Side-chain choices in a minibinder against an HscB homolog

The starting design is an 86-residue helical minibinder that lays its first two helices against a mostly helical surface of the co-chaperone protein HscB homolog from Sutterellaceae. All structures and binding outcomes here are computed predictions, and none comes from an experiment.

Target sequence: MSQKDYFSLLNQPQTFAVDLSSLEAVKNVLLQRLHPDRFVTASALEKRIAQQMSVQVNEAYRTLADDLLRAQYLCKLKGFDVNEHRPMPADFLMLQMQWHEALEACEQTGDEGARQRLFEEVKEHQRLLIASLRKAFDTDHDDKAAFEATRELMFVNKLITQIQH

Starting binder sequence: MSEEEEKEENIARAQKAIEMAKEAYEKVKEAGPGLEDLVFLPELEIKMLEIDAPEVVEEILEEAKEYLKLAKKRLAEWKKKEKKKK

Folding the sequences together gives this model.
């Protein structure tokens, strides 16, 4: 039978590109139908099950609405565990080291201008990674490139959080 | 939770889905239209189980799917009957 996954649950094509308005609309319809008010005469057990299902619908939505989580989920569907310990490409490791050094320097000097410039640089790299994911998953169907870009995005997103803190 | 405990939990969820589907069919058969939400709940749980534990629950869920098929057919018959009265 065809694969059952969060995309089919939320009536979306299995692609990296997603229509967020459509995704949210489907989620809201499902949550409305699971709302306790529609189960006034239902047993306490049925109401609890509907609440648990609402949590599951929201988890599927959260996964597909976020670029990184959606990419990781697509990797999982293709049999790849992005959390597996594998060495990163040397050029990316060098870039990560350079970013970390720049962040430490900004923190030691209190130079908020330099901190903002670093943030913008890392955000631009993030944007390019997301474009690469879309191309690899949806256009080229290049699983190797998609998995690598997903792993890089994990590191980039973590750094963005650190810079904003 | 161990792998064995997770498997047992998913089997229990699937068995509960059968009970809910059977109950939905029996109520829809007797009470008629307006019970679409009773079909919706087990139908959604089946989809979620097929995502979470497809290999464990596939055969078990076939019974639930049959009850839901019958319930949906009965709801459609009720809807036609209401249109004919108008």
């Amino acid at each position: 039978m065809s694969q059952k996954d969060y995309f089919s649950l939320l009536n979306q094509p299995q692609t990296f590109a997603v229509d967020l308005s459509s995704l949210e609309a489907v989620k809201n319809v499902l949550l409305q139908r699971l709302h306790p008010d529609r189960f006034v005469t239902a047993s306490a057990l049925e109401k609890r099950i509907a609440q648990q299902m609402s949590v599951q619908v929201n988890e599927a939505y959260r996964t597909l609405a976020d670029d990184l989580l959606r990419a990781q989920y697509l990797c999982k569907l293709k049999g790849f565990d992005v959390n597996e310990h594998r060495p990163m490409p040397a050029d990316f490791l060098m870039l990560q080291m350079q970013w970390h050094e720049a962040l430490e320097a900004c923190e030691q000097t209190g130079d908020e201008g330099a901190r903002q410039r670093l943030f913008e640089e890392v955000k631009e790299h993030q944007r390019l990674l997301i474009a690469s994911l879309r191309k690899a998953f949806d256009t080229d169907h290049d699983d190797k490139a998609a998995f690598e870009a997903t792993r890089e995005l994990m590191f980039v997103n973590k750094l963005i959080t650190q810079i904003q803190h | 939770m161990s792998e064995e405990e997770e498997k047992e939990e998913n089997i229990a969820r699937a068995q509960k889905a059968i009970e809910m589907a059977k109950e939905a069919y029996e109520k829809v058969k007797e009470a008629g239209p307006g019970l679409e939400d009773l079909v919706f709940l087990p139908e959604l749980e089946i989809k979620m189980l097929e995502i979470d534990a497809p290999e464990v629950v596939e055969e078990i869920l076939e019974e639930a799917k049959e009850y839901l098929k019958l319930a949906k057919k009965r709801l459609a018959e009720w809807k036609k009957k209401e249109k004919k009265k108008k």

Binder helix 2 supplies most of the interface. At one end, its D37 pairs with target R33 and R38. Its F40, L41, L44 and M48 follow a largely hydrophobic strip, and its I51 sits near the target's N-terminus. From helix 1, binder K16 and M20 rest against target I49.

The first candidate carries M48Q in helix 2 and gives a large predicted loss. The methionine lies against target L9, M53, Q56 and V57, whereas the glutamine version cannot be placed reliably on the target. The two side chains are similar in length, so the likely problem is a polar amide in mostly nonpolar surroundings.

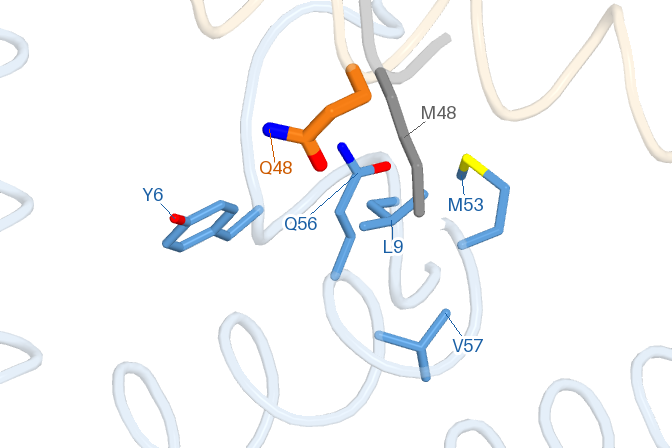
M48Q is shown with the old side chain in gray, the new one in orange, and target Y6, L9, M53, Q56 and V57 in blue. The close-ups each come from a single predicted structure, whose polar contacts are dashed; only those that persist from model to model count as bonds in the text.

Combining M1S, E23K and E50K leaves predicted binding about the same, so the start remains the running best. Binder K23 turns a like-charge approach to target E46 into a salt bridge, while K50 only grazes target K4, which E50 rested against. Binder position 1 has no lasting contact either way. The two charge reversals may offset each other, or each may matter little.

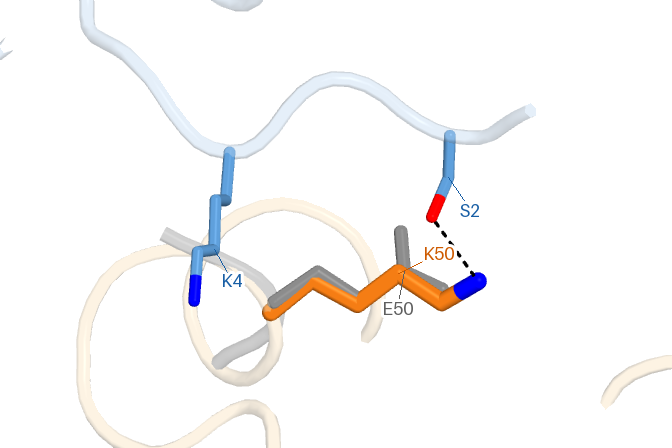
E50K is shown beside target S2 and K4.

E45Q, in helix 2, brings a predicted gain and becomes the running best. Both side chains touch target M53, and nearby binder L41 shifts from target M53 to E46. These contacts do not clearly explain the gain, though a neutral amide may be easier than a carboxylate to hold against a methionine.

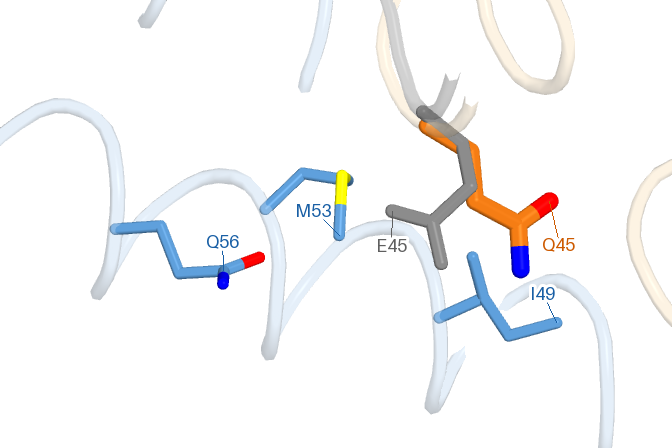
E45Q is shown with target I49, M53 and Q56.

With D37G, early in helix 2, the result is a predicted loss. The aspartate forms salt bridges with target R33 and R38, and glycine keeps no stable contact. Losing that charge pairing is the likely cost, and glycine's flexibility may also loosen the helix.

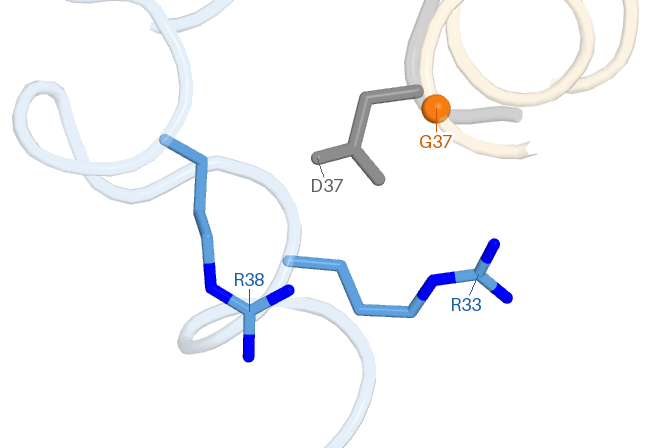
D37G is shown next to target R33 and R38.

Q45M produces a predicted loss. Methionine keeps the contact with target M53, and binder L41 regains its own, so the contacts offer no obvious cause. Since glutamine outperforms both glutamate and methionine, this position seems to suit a polar but uncharged side chain.

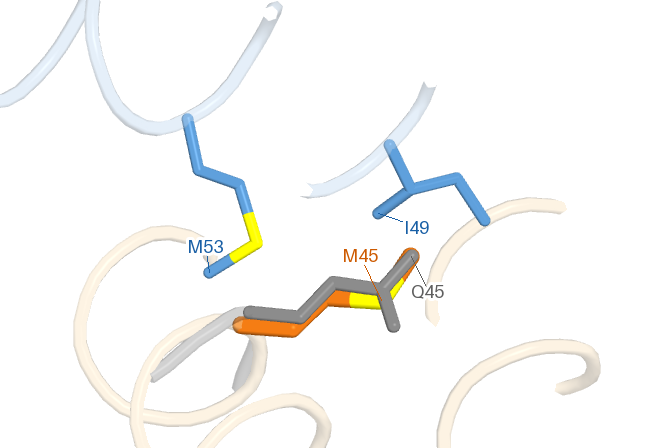
Q45M is shown against target I49 and M53.

The next candidate joins E36Y, E50Q and K65E, for a large predicted loss. In the running best, binder E36 brushes target R33, binder E50 forms a salt bridge with target K4, and binder K65 in helix 3 has no regular target partner. The candidate yields no dependable bound arrangement. Removing the salt bridge could contribute, but the three effects cannot be separated.

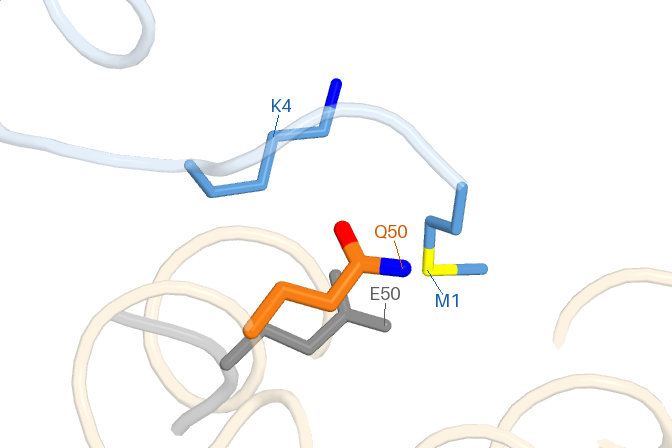
E50Q is shown near target M1 and K4.

At the far end of helix 2, I51Y causes a large predicted loss. Isoleucine nestles among target K4, D5, Y6 and L9, and with tyrosine the binder's placement becomes uncertain. A bulky ring tipped with a hydroxyl probably fits poorly where a compact aliphatic group sat.

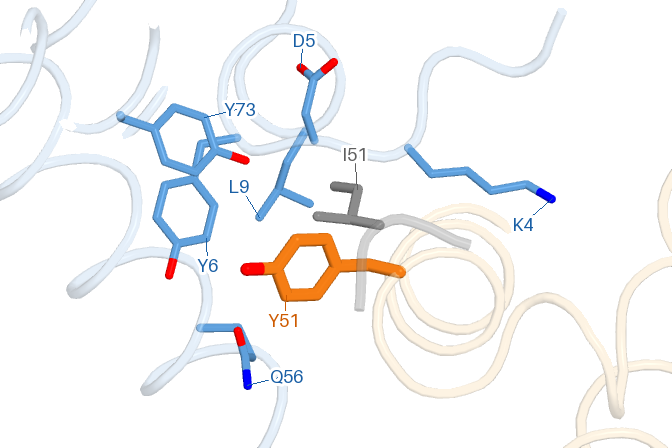
I51Y is shown among target K4, D5, Y6, L9, Q56 and Y73.

M48F gives a predicted gain and is carried forward with E45Q. In the running best, methionine touches target L9, M53 and Q56, while phenylalanine meets target L9, Q56 and V57. Binder K47 also reaches target L9, and binder M20 adds target L45 and E46. The broad, rigid ring plausibly fills this hydrophobic patch better, consistent with glutamine's poor showing here.

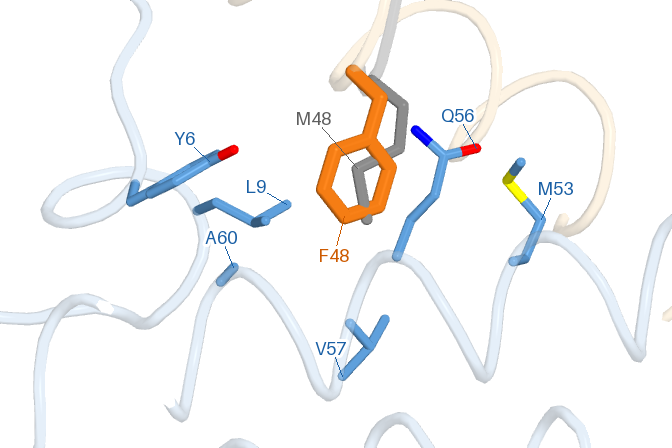
M48F is shown with target Y6, L9, M53, Q56, V57 and A60.

Together, K27Q, D37T and I51V lead to a large predicted loss. Binder position 27, in helix 1, gives up a salt bridge with target E46. Binder T37 still touches target F39 but loses the pairing with R33 and R38. The shorter binder V51 keeps target D5 and Y6 while dropping K4 and L9. Three parts of the interface thin out at once, so no single substitution can be blamed.

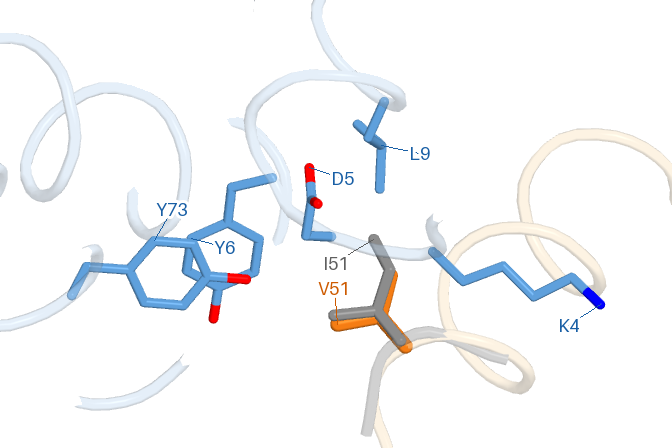
I51V is shown beside target K4, D5, Y6, L9 and Y73.

A candidate with K16E, M20L and L35Q shows a predicted gain, and all three enter the running best. In helix 1, position 16 trades a contact with target L45 for a salt bridge with target R48. Binder L20 covers target L45, E46 and I49 as methionine did, and binder loop position 35 has no settled contact before or after. Binder E23 also gains a hydrogen bond to target S43. The new charge pair is an appealing explanation, but it is not tested alone.

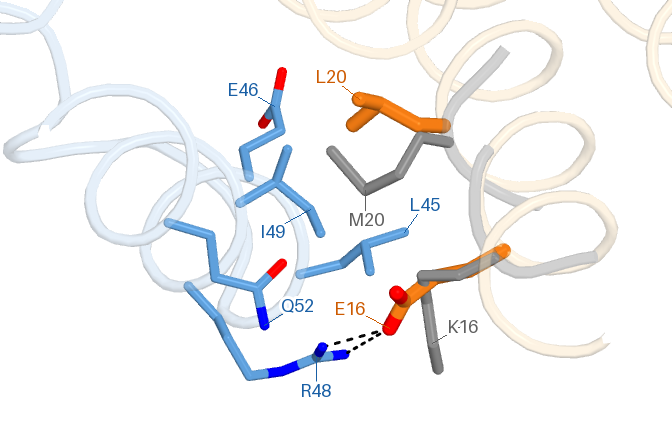
M20L and K16E are shown with target L45, E46, R48, I49 and Q52.

L20R comes out as a predicted loss. Of leucine's contacts with target L45, E46 and I49, arginine retains only I49, and the hydrogen bond from binder E23 to target S43 disappears. Despite the acidic target E46 nearby, this spot appears to prefer nonpolar packing to a long, charged side chain.

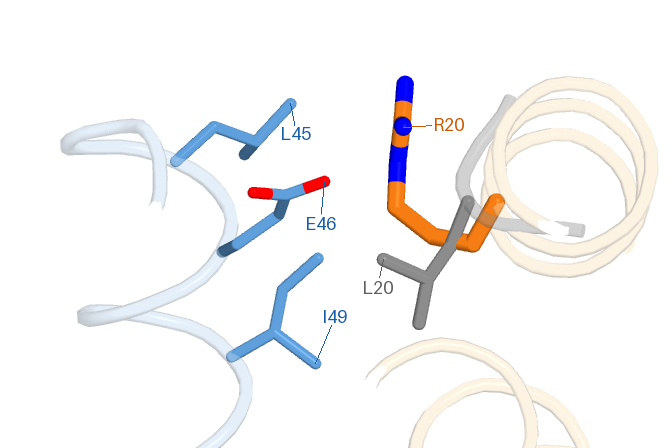
L20R is shown facing target L45, E46 and I49.

For I51N, the predicted loss is large. Isoleucine's fit against target K4, D5, Y6 and L9 gives way to a complex too uncertain to read contacts from. Asparagine is close in size but polar, so alongside the tyrosine result it suggests that both shape and hydrophobicity matter here.

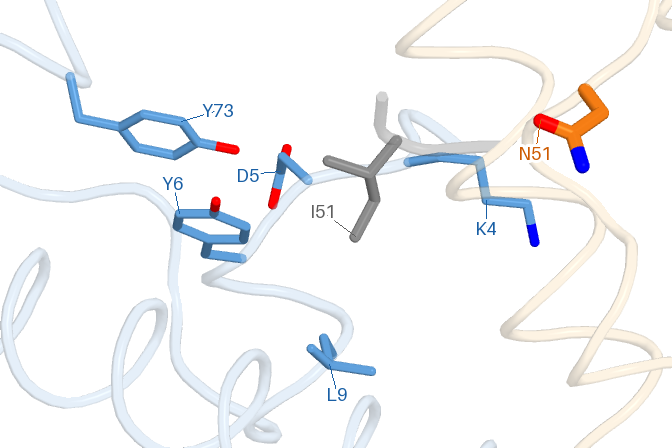
I51N is laid onto the earlier design's pose, with target K4, D5, Y6, L9 and Y73.

K27I, in helix 1, results in a predicted loss. Lysine pairs with target E46, whereas isoleucine makes no sustained contact, and binder E23 loses its hydrogen bond to target S43. Lysine's reach and positive charge seem useful, which also fits the earlier candidate containing K27Q.

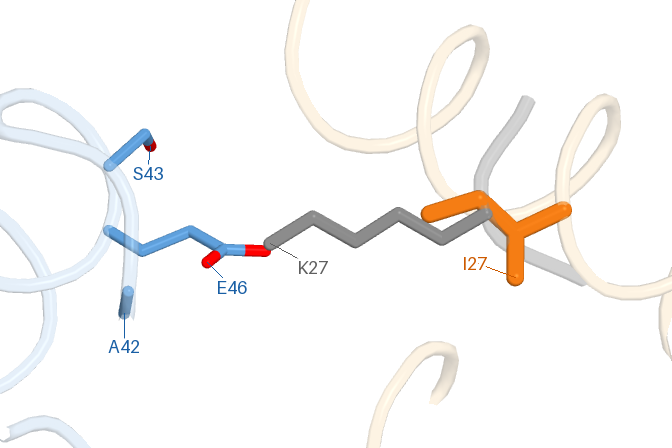
K27I is shown near target A42, S43 and E46.

Making F48D brings a large predicted loss. Phenylalanine spans target L9, M53, Q56 and V57. Aspartate keeps target M53 and Q56, even hydrogen bonding to the latter, but leaves L9 and V57, and binder D52 loses its own bond to target Q56. The new bond probably cannot repay the lost packing and the cost of a charge in this patch.

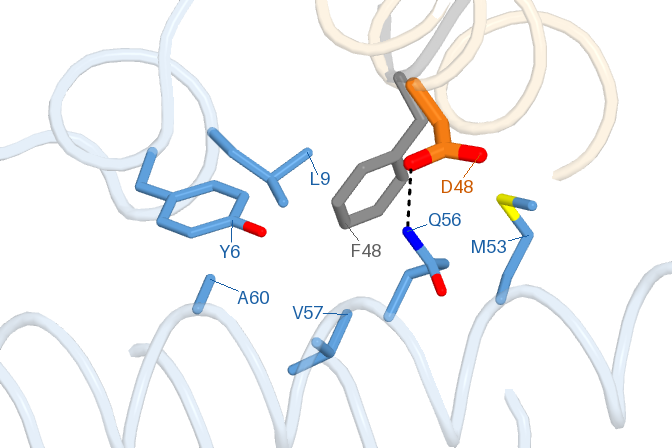
F48D is shown among target Y6, L9, M53, Q56, V57 and A60.

L44W, in the middle of helix 2, registers a predicted loss. Leucine sits against target L34 and M53, while tryptophan keeps M53, loses L34 and reaches target L9 and L30. A wider reach need not mean a better fit, and the indole may be too bulky to seat well.

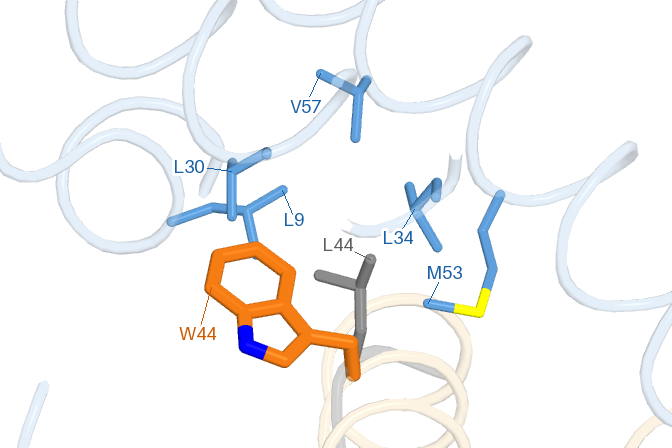
L44W is shown with target L9, L30, L34, M53 and V57.

The best design overall carries K16E, M20L, L35Q, E45Q and M48F. It shows a large predicted gain over the start, and its interface is modelled with confidence.

Final binder sequence: MSEEEEKEENIARAQEAIELAKEAYEKVKEAGPGQEDLVFLPELQIKFLEIDAPEVVEEILEEAKEYLKLAKKRLAEWKKKEKKKK

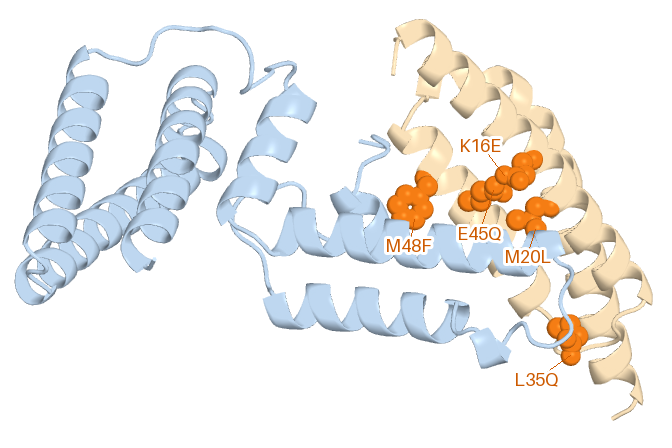
The whole final complex is shown with the target in pale blue, the binder in pale orange, and side chains that differ from the start as orange spheres.

Against this target, the predictions favor a hydrophobic face on binder helix 2 with carefully sized side chains: phenylalanine at 48 over target L9, M53 and V57, isoleucine at 51 beside target Y6 and L9, and leucine at 44 against target L34 and M53. Binder F40 and L41 complete that face, though neither is varied. Alongside it, they favor a neutral, polar glutamine at binder position 45 and a nonpolar residue such as leucine at 20.

Around this core, the predictions favor complementary charges: binder D37 for target R33 and R38, binder K27 for target E46 and, less certainly, binder E16 for target R48. On the binder, they argue against polar or charged residues at 48, tyrosine or asparagine at 51, tryptophan at 44, arginine at 20, glutamate or methionine at 45, and removing the charge at 27 or 37.